A histidine at the end of a helix sits near the middle of the site considered here, on the RNase III domain of Ribonuclease 3-like protein 2 from Arabidopsis thaliana. The binder is a nanobody of 112 residues. Nothing here rests on a binding measurement: all structures and effects are predicted.

Target sequence: MEAVEKILNYKFSNKSLLKEAITHTSCTDFPSYERLEFIGDSAIGLAISNYLYLTYPSLEPHDLSLLRAANVSTEKLARVSLNHGLYSFLRRNAPSLDEKVKEFSEAVGKEDDLSVSYGGLVKAPKVLADLFESLAGAVYVDVN

Starting nanobody: EVQLVESGGGLVQAGGSLRLSCVASGISISRRTLAWYRQPPGNERDWVATIEIYRTIEADSVKGRFTVSRDNAKNTLYLQMNSLEPEDTATYYCWDYRLLIWGQGTLVTVSS

The predicted pose of the binder on its target:
């Protein structure tokens, strides 16, 4: 819990929201992250839209939409989760997820070592993007 | 084969200092997110500190006393522990968030 709050630079008022955000559907002992993911998708989209609007005042709405889509993609969000180590905090009972995340992690590591892009060779696990969205949703709900 | 090997543990008196090392092989630690955890006797592993590309973060219980750093030339992660307390007694592990692997651990014992 403390490590995740430090990664997010946010201290939860309601710690149950954080626990929910890091609970995968394979765990049946607590509400899982799907509802928080739902609202987090919108919160991330708004945050990115706000950033693009302020940063690029001369861009047409079509170009703004293309930039937003590129920045909220499953691949992009999964890499953010991976780079911050968020997966290790996910409460889960799904060994096959661990294998998929390890495979993706190794592919990303090869990109860094070889200075080449491998983004298309190993599909980003959706769970990594979902985890980022659920944490964003939890922060949004806790703040409001 | 990727390995993380911790060293530098030992017996130290309260108030003392110790520097732990985690040497990586099979990967470069440059630009990676790595962490220190500790497991007190009879307890679960607790997060201690994390180093990211652009920042470090520490658990509140060690902030101001412990510093995490890396030496890319030696491919080594460090934990500088100052003002040690008996409550810091634990086996210390390094952890790679990307590959989800642990080192073997190094024991630190702080005597009063």
């Amino acid at each position: 819990m403390e490590a995740v709050e430090k990664i997010l630079n946010y201290k939860f008022s309601n710690k149950s929201l954080l626990k929910e955000a890091i609970t995968h559907t394979s765990c049946t002992d607590f509400p899982s992250y799907e509802r928080l993911e739902f609202i987090g998708d919108s919160a991330i989209g708004l945050a990115i839209s706000n950033y693009l609007y302020l940063t690029y005042p001369s861009l047409e709405p079509h170009d703004l939409s293309l930039l937003r889509a590129a920045n909220v993609s499953t691949e992009k969000l999964a890499r953010v989760s991976l780079n911050h180590g968020l997966y290790s905090f996910l409460r889960r009972n799904a060994p096959s997820l661990d294998e998929k995340v390890k495979e993706f992690s190794e592919a990303v590591g090869k990109e860094d070592d070889l200075s080449v892009s491998y983004g298309g060779l190993v599909k980003a696990p959706k769970v990594l993007a979902d985890l980022f969205e659920s944490l964003a949703g939890a922060v949004y709900v806790d703040v409001n | 084969e990727v390995q993380l090997v911790e060293s530098g543990g030992g017996l130290v008196q309260a108030g003392g200092s110790l520097r732990l090392s985690c040497v990586a092989s099979g990967i470069s630690i440059s630009r990676r997110t790595l962490a220190w955890y500790r497991q007190p006797p009879g307890n679960e592993r607790d997060w201690v500190a994390t180093i990211e590309i652009y920042r470090t973060i520490e658990a509140d219980s060690v902030k101001g006393r412990f510093t995490v750093s890396r030496d890319n030339a030696k491919n080594t992660l460090y934990l500088q522990m100052n003002s040690l307390e008996p409550e810091d007694t634990a086996t210390y592990y390094c952890w790679d968030y990307r590959l989800l692997i642990w080192g073997q651990g190094t024991l630190v014992t702080v005597s009063s």

Numbering is sequential along each chain, with no antibody scheme applied. The target's histidine is H84. The nanobody's CDR2 meets it and the N-terminal helix, where framework residues also touch E2, A3 and K6. CDR1 reaches the target's N83, while CDR3 covers L82 to F89 and the helix carrying S105. Each variant is made from the best design so far and compared with it.

The first edit is R55K in CDR2, where the arginine lies against the target's I7 and hydrogen-bonds to its backbone. The variant is a far poorer predicted binder, and no reliable pose emerges. Lysine keeps the charge, so charge alone seems insufficient; its amine may be a poor stand-in for the flat guanidinium group.

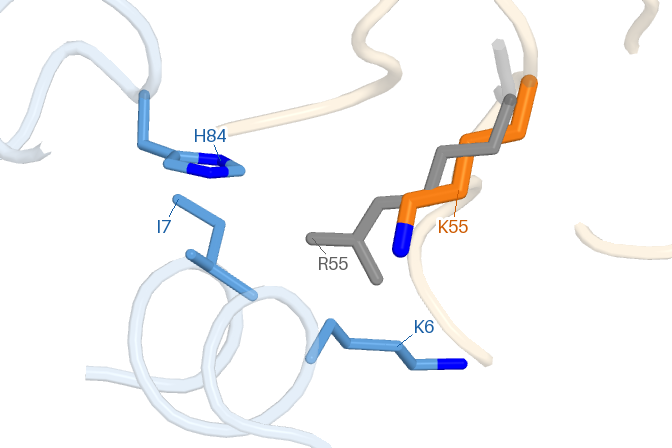
R55K beside the target's K6, I7 and H84, with the old side chain gray, the new one orange and target residues blue. Each close-up shows one of several predicted models, with close polar atoms joined by dashes; the text follows the consensus of the predictions, so the two can differ.

Y97V changes a CDR3 tyrosine that rests on the target's G85, S88 and F89. Predicted binding is much weaker, and the nanobody cannot be placed with confidence. A nonpolar side chain branched close to the backbone may suit this partly polar patch badly.

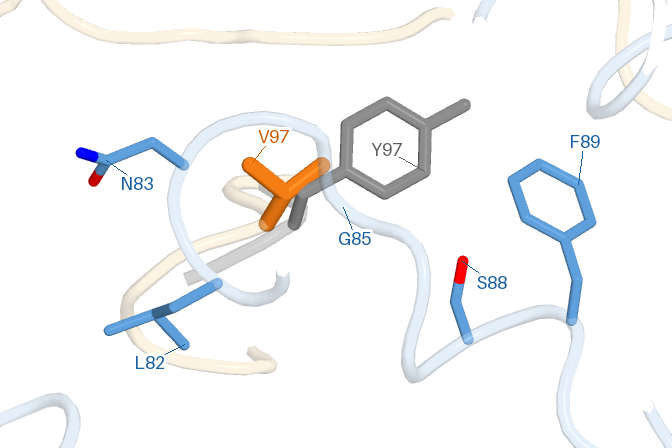
Y97V with the target's L82, N83, G85, S88 and F89.

Y97L puts leucine in place of the same ring over G85, S88 and F89. By the model, this variant is less likely to bind, though the drop is smaller than with valine. Its pose is also uncertain, but hydrophobic bulk alone does not appear to replace the tyrosine.

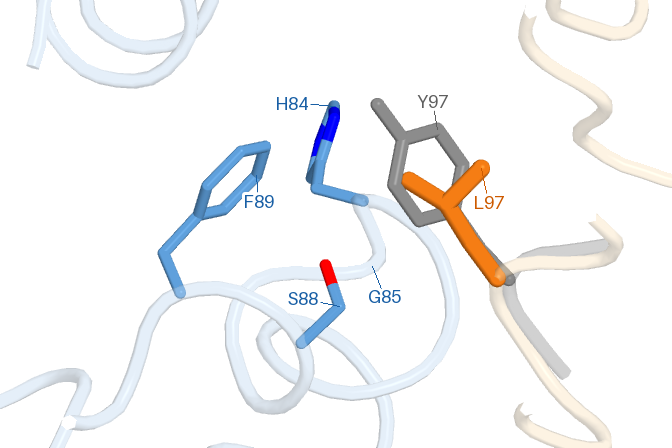
Y97L near the target's H84, G85, S88 and F89.

In CDR2, I57D replaces an isoleucine nestled against the target's K6 and I7. The modelled interaction gets far weaker, leaving no dependable pose. Although aspartate could in principle pair with K6, it probably removes a useful nonpolar contact and puts a charge against I7.

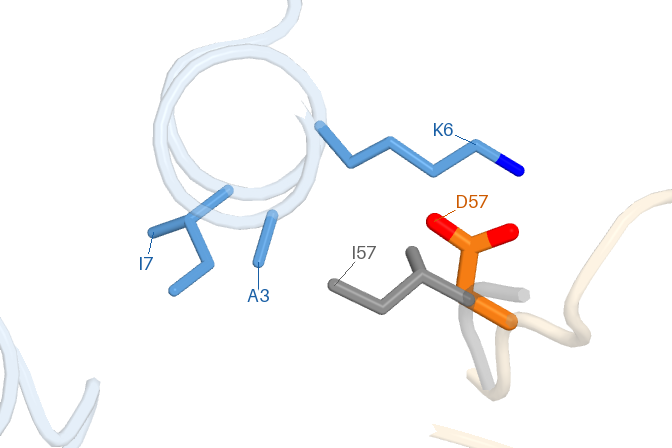
I57D facing the target's A3, K6 and I7.

I57L exchanges that isoleucine, with its contacts to K6 and I7, for its isomer. The result is a better predicted binder and becomes the best design so far. Leucine touches the same residues, so the contacts do not explain the gain; branching farther from the backbone may simply fit the helix more comfortably.

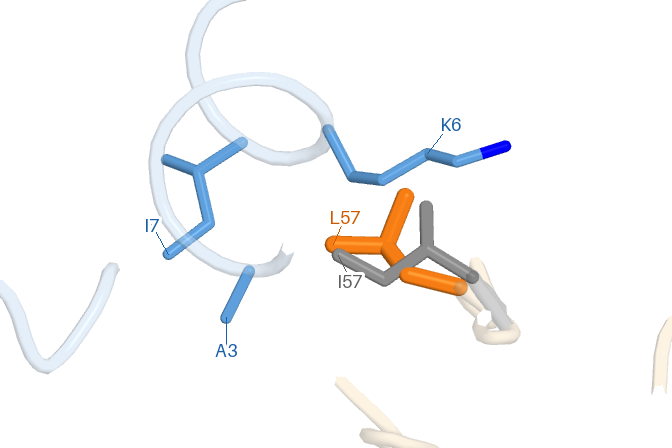
I57L alongside the target's A3, K6 and I7.

With L57 carried forward, L99Y alters a CDR3 leucine that only grazes the target's K102 and E106. Predicted binding is weaker. The tyrosine settles against E106 and the nanobody's R32 gains a salt bridge to the target's D113, but the nanobody's L100 loses contact with S88. The larger ring may shift the loop at a net cost.

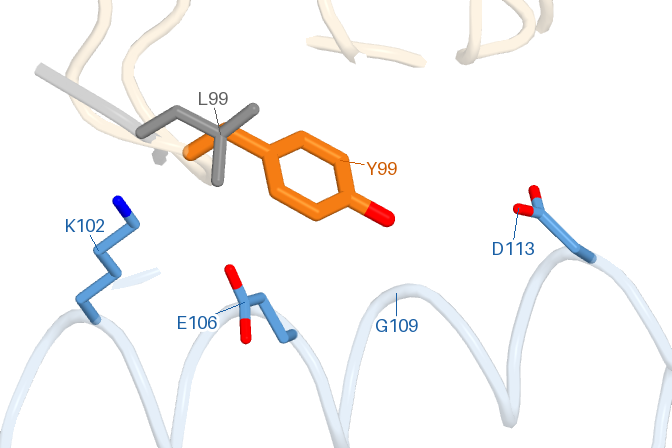
L99Y among the target's K102, E106, G109 and D113.

L57E substitutes glutamate for the leucine lying on the target's K6 and I7. The variant is far less likely to bind, by the model, and has no trustworthy pose. Since the longer acid fares badly too, the position seems to need a nonpolar partner for I7 and the hydrocarbon stem of K6.

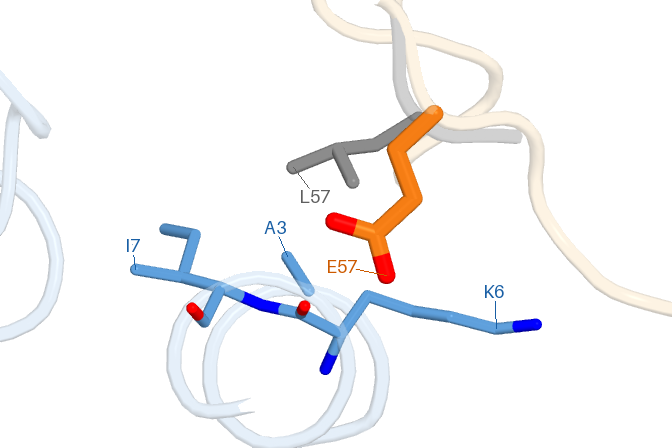
L57E, laid onto the earlier design's pose, with the target's A3, K6 and I7.

A59H enlarges a CDR2 alanine that just brushes the target's E2. The modelled interaction gets much weaker, and the placement becomes uncertain. There may be too little room for a ring where the nanobody approaches the N-terminal helix.

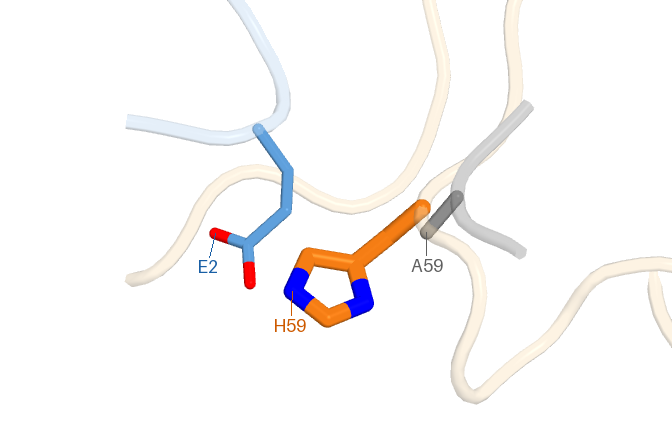
A59H next to the target's E2.

R98W changes a well-connected CDR3 arginine, which touches the target's L82 and S105, hydrogen-bonds to N83 and forms a salt bridge with D112; its backbone also bonds to S105. Predicted binding is stronger, and the edit joins L57 in the best design so far. Tryptophan gives up the links to N83 and D112, keeps the other contacts, reaches V108 and hydrogen-bonds to the backbone of L82. Elsewhere, the nanobody's R31 takes over the pairing with D112, and L99 closes onto E106. The indole probably suits this spot because it covers nonpolar surface while still donating a hydrogen bond.

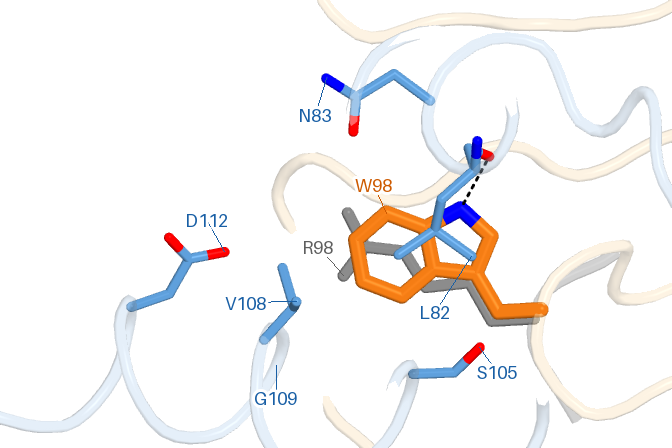
R98W amid the target's L82, N83, S105, V108, G109 and D112.

E52Y replaces the CDR2 glutamate that leans on the target's H84 and hydrogen-bonds to it. This is a much poorer predicted binder, with no credible pose. A carboxylate is a natural partner for histidine, and tyrosine may both lose that bond and crowd the middle of the interface.

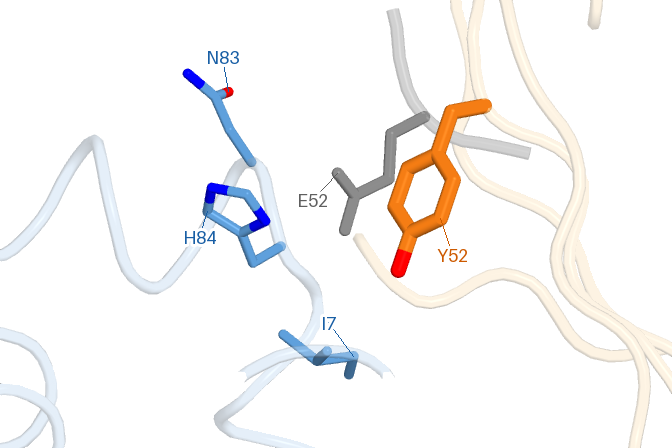
E52Y with the target's I7, N83 and H84.

Y97F removes only the hydroxyl from the tyrosine covering the target's G85, S88 and F89. The modelled interaction gets weaker. Phenylalanine touches the same residues, so the contacts offer no explanation. The hydroxyl may help by keeping the position partly polar, although no hydrogen bond from it is seen.

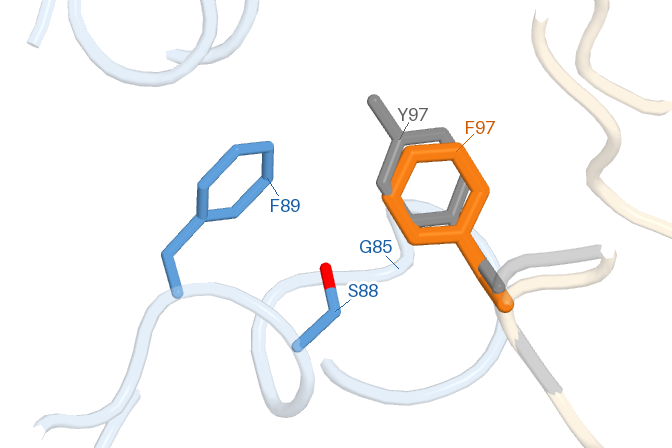
Y97F over the target's G85, S88 and F89.

In CDR1, T33P replaces a threonine that hydrogen-bonds to the backbone of the target's N83. The model makes this variant more likely to bind, and it is the new best design so far. Proline rests against N83 without that bond, and the backbone bond from the nanobody's W98 to S105 also disappears. A snug fit or a stiffer loop may outweigh these losses.

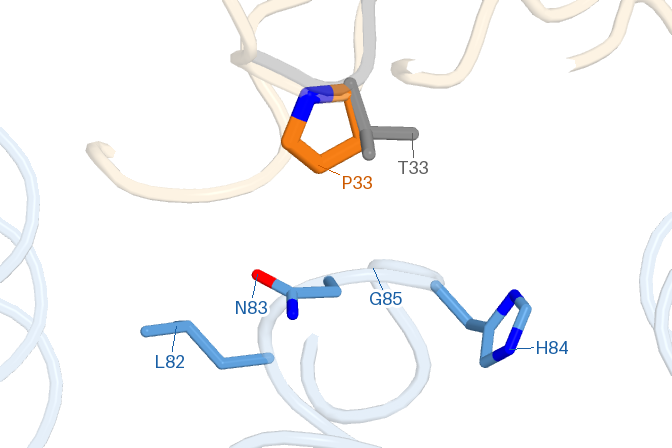
T33P beside the target's L82, N83, H84 and G85.

R55Q is made on the design carrying P33, L57 and W98, where the arginine hydrogen-bonds to the target's H84 and the backbone of I7. Predicted binding is about the same, and arginine stays. Glutamine hardly reaches either residue, but the nanobody's I53 and Y54 now touch N83, with Y54 adding a hydrogen bond. These contacts may compensate. Positive charge thus seems dispensable here, though lysine was tried in a different background and its large loss remains poorly explained.

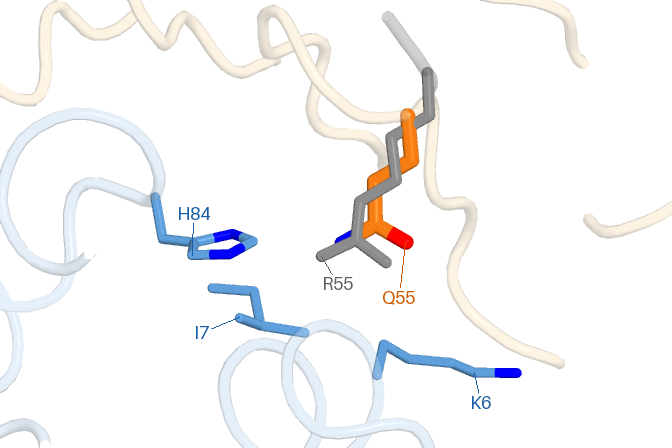
R55Q near the target's K6, I7 and H84.

L100I alters a CDR3 leucine in contact with the target's Y87 and S88. The modelled interaction is essentially unchanged, so the edit is not kept. Isoleucine covers the same residues, while the nanobody's Y97 slips off S88. This patch appears to accept either branching pattern.

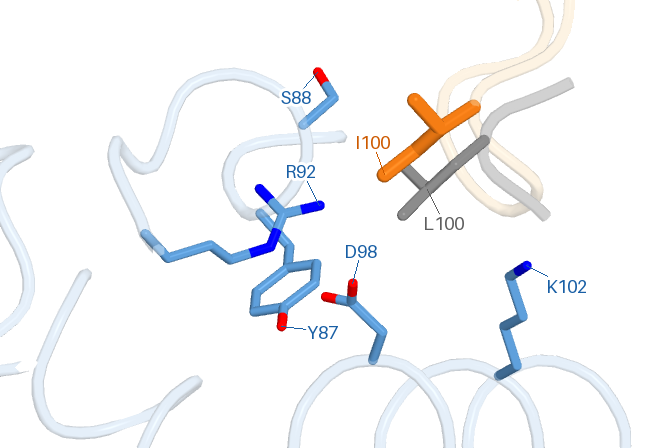
L100I with the target's Y87, S88, R92, D98 and K102.

P33L swaps the proline resting on the target's N83 for leucine. The variant is a poorer predicted binder. Leucine reaches H84 as well as N83, so wider contact is not enough; the compactness or rigidity of proline is probably worth more.

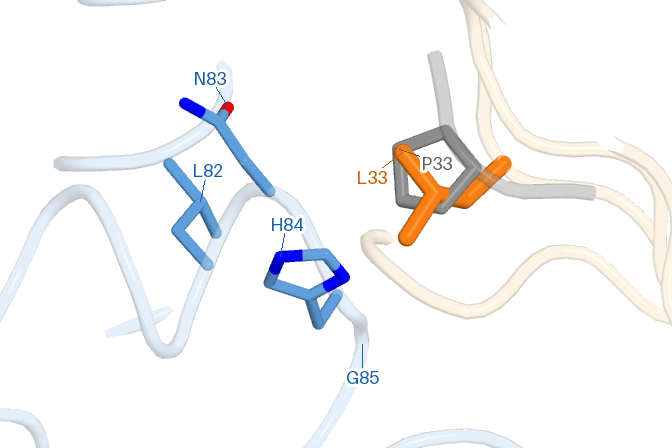
P33L against the target's L82, N83, H84 and G85.

Y97S trades the tyrosine spanning the target's G85, S88 and F89 for serine. By the model, it is about as likely to bind, and tyrosine is retained. Serine touches only G85, while the nanobody's P33 gains contact with H84. The ring therefore seems optional in this background. Both tolerated residues carry a hydroxyl, unlike valine, leucine and phenylalanine, which hints at a preference for polarity, though those were tried on earlier designs.

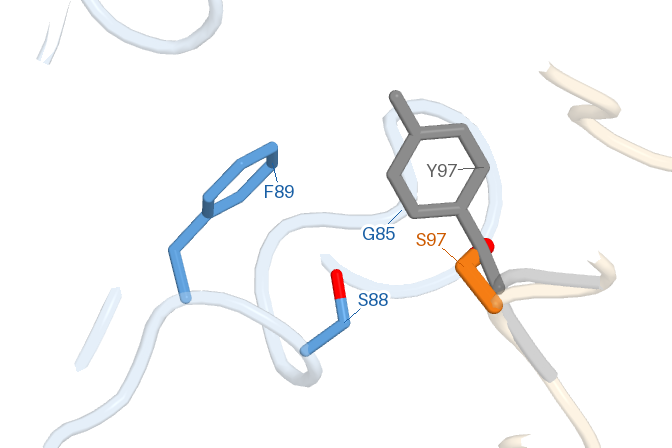
Y97S facing the target's G85, S88 and F89.

The best design overall is T33P/I57L/R98W. Its predicted binding is far stronger than that of the starting nanobody, and its interface is modelled with confidence.

Final nanobody: EVQLVESGGGLVQAGGSLRLSCVASGISISRRPLAWYRQPPGNERDWVATIEIYRTLEADSVKGRFTVSRDNAKNTLYLQMNSLEPEDTATYYCWDYWLLIWGQGTLVTVSS

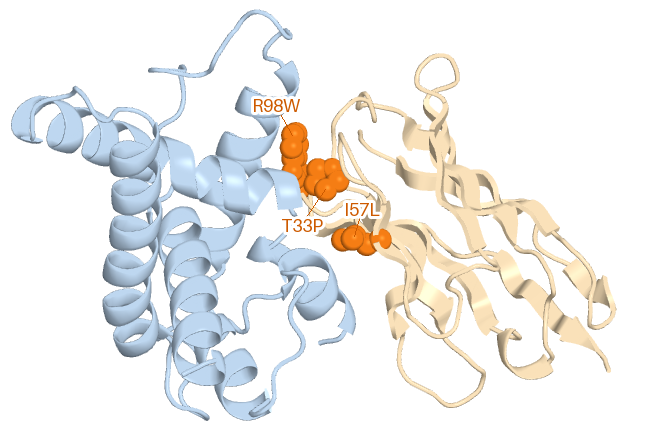
The final complex, with the target pale blue, the nanobody pale orange and the side chains that differ from the start as orange spheres.

Around the target's N83 and H84, the predictions favor a compact proline at binder position 33 and a hydrogen-bonding glutamate at 52. Arginine at 55 links H84 to the backbone of I7, with glutamine about equally acceptable. Against K6 and I7 they favor a nonpolar residue at 57, leucine over isoleucine, with alanine kept at 59. The framework's W47 and D60 also hold this helix, through packing and a salt bridge to K6, although neither was varied.

In CDR3, the predictions favor tryptophan at 98, lying on the target's L82, S105 and G109 and bonding to the backbone of L82. They favor tyrosine or serine at 97 over G85, leucine at 99 by E106, and leucine or isoleucine at 100 on Y87 and S88. The edits they advise against are acids at 57, bulky rings at 52, 59 and 99, lysine at 55, leucine at 33, and the wholly nonpolar side chains tried at 97.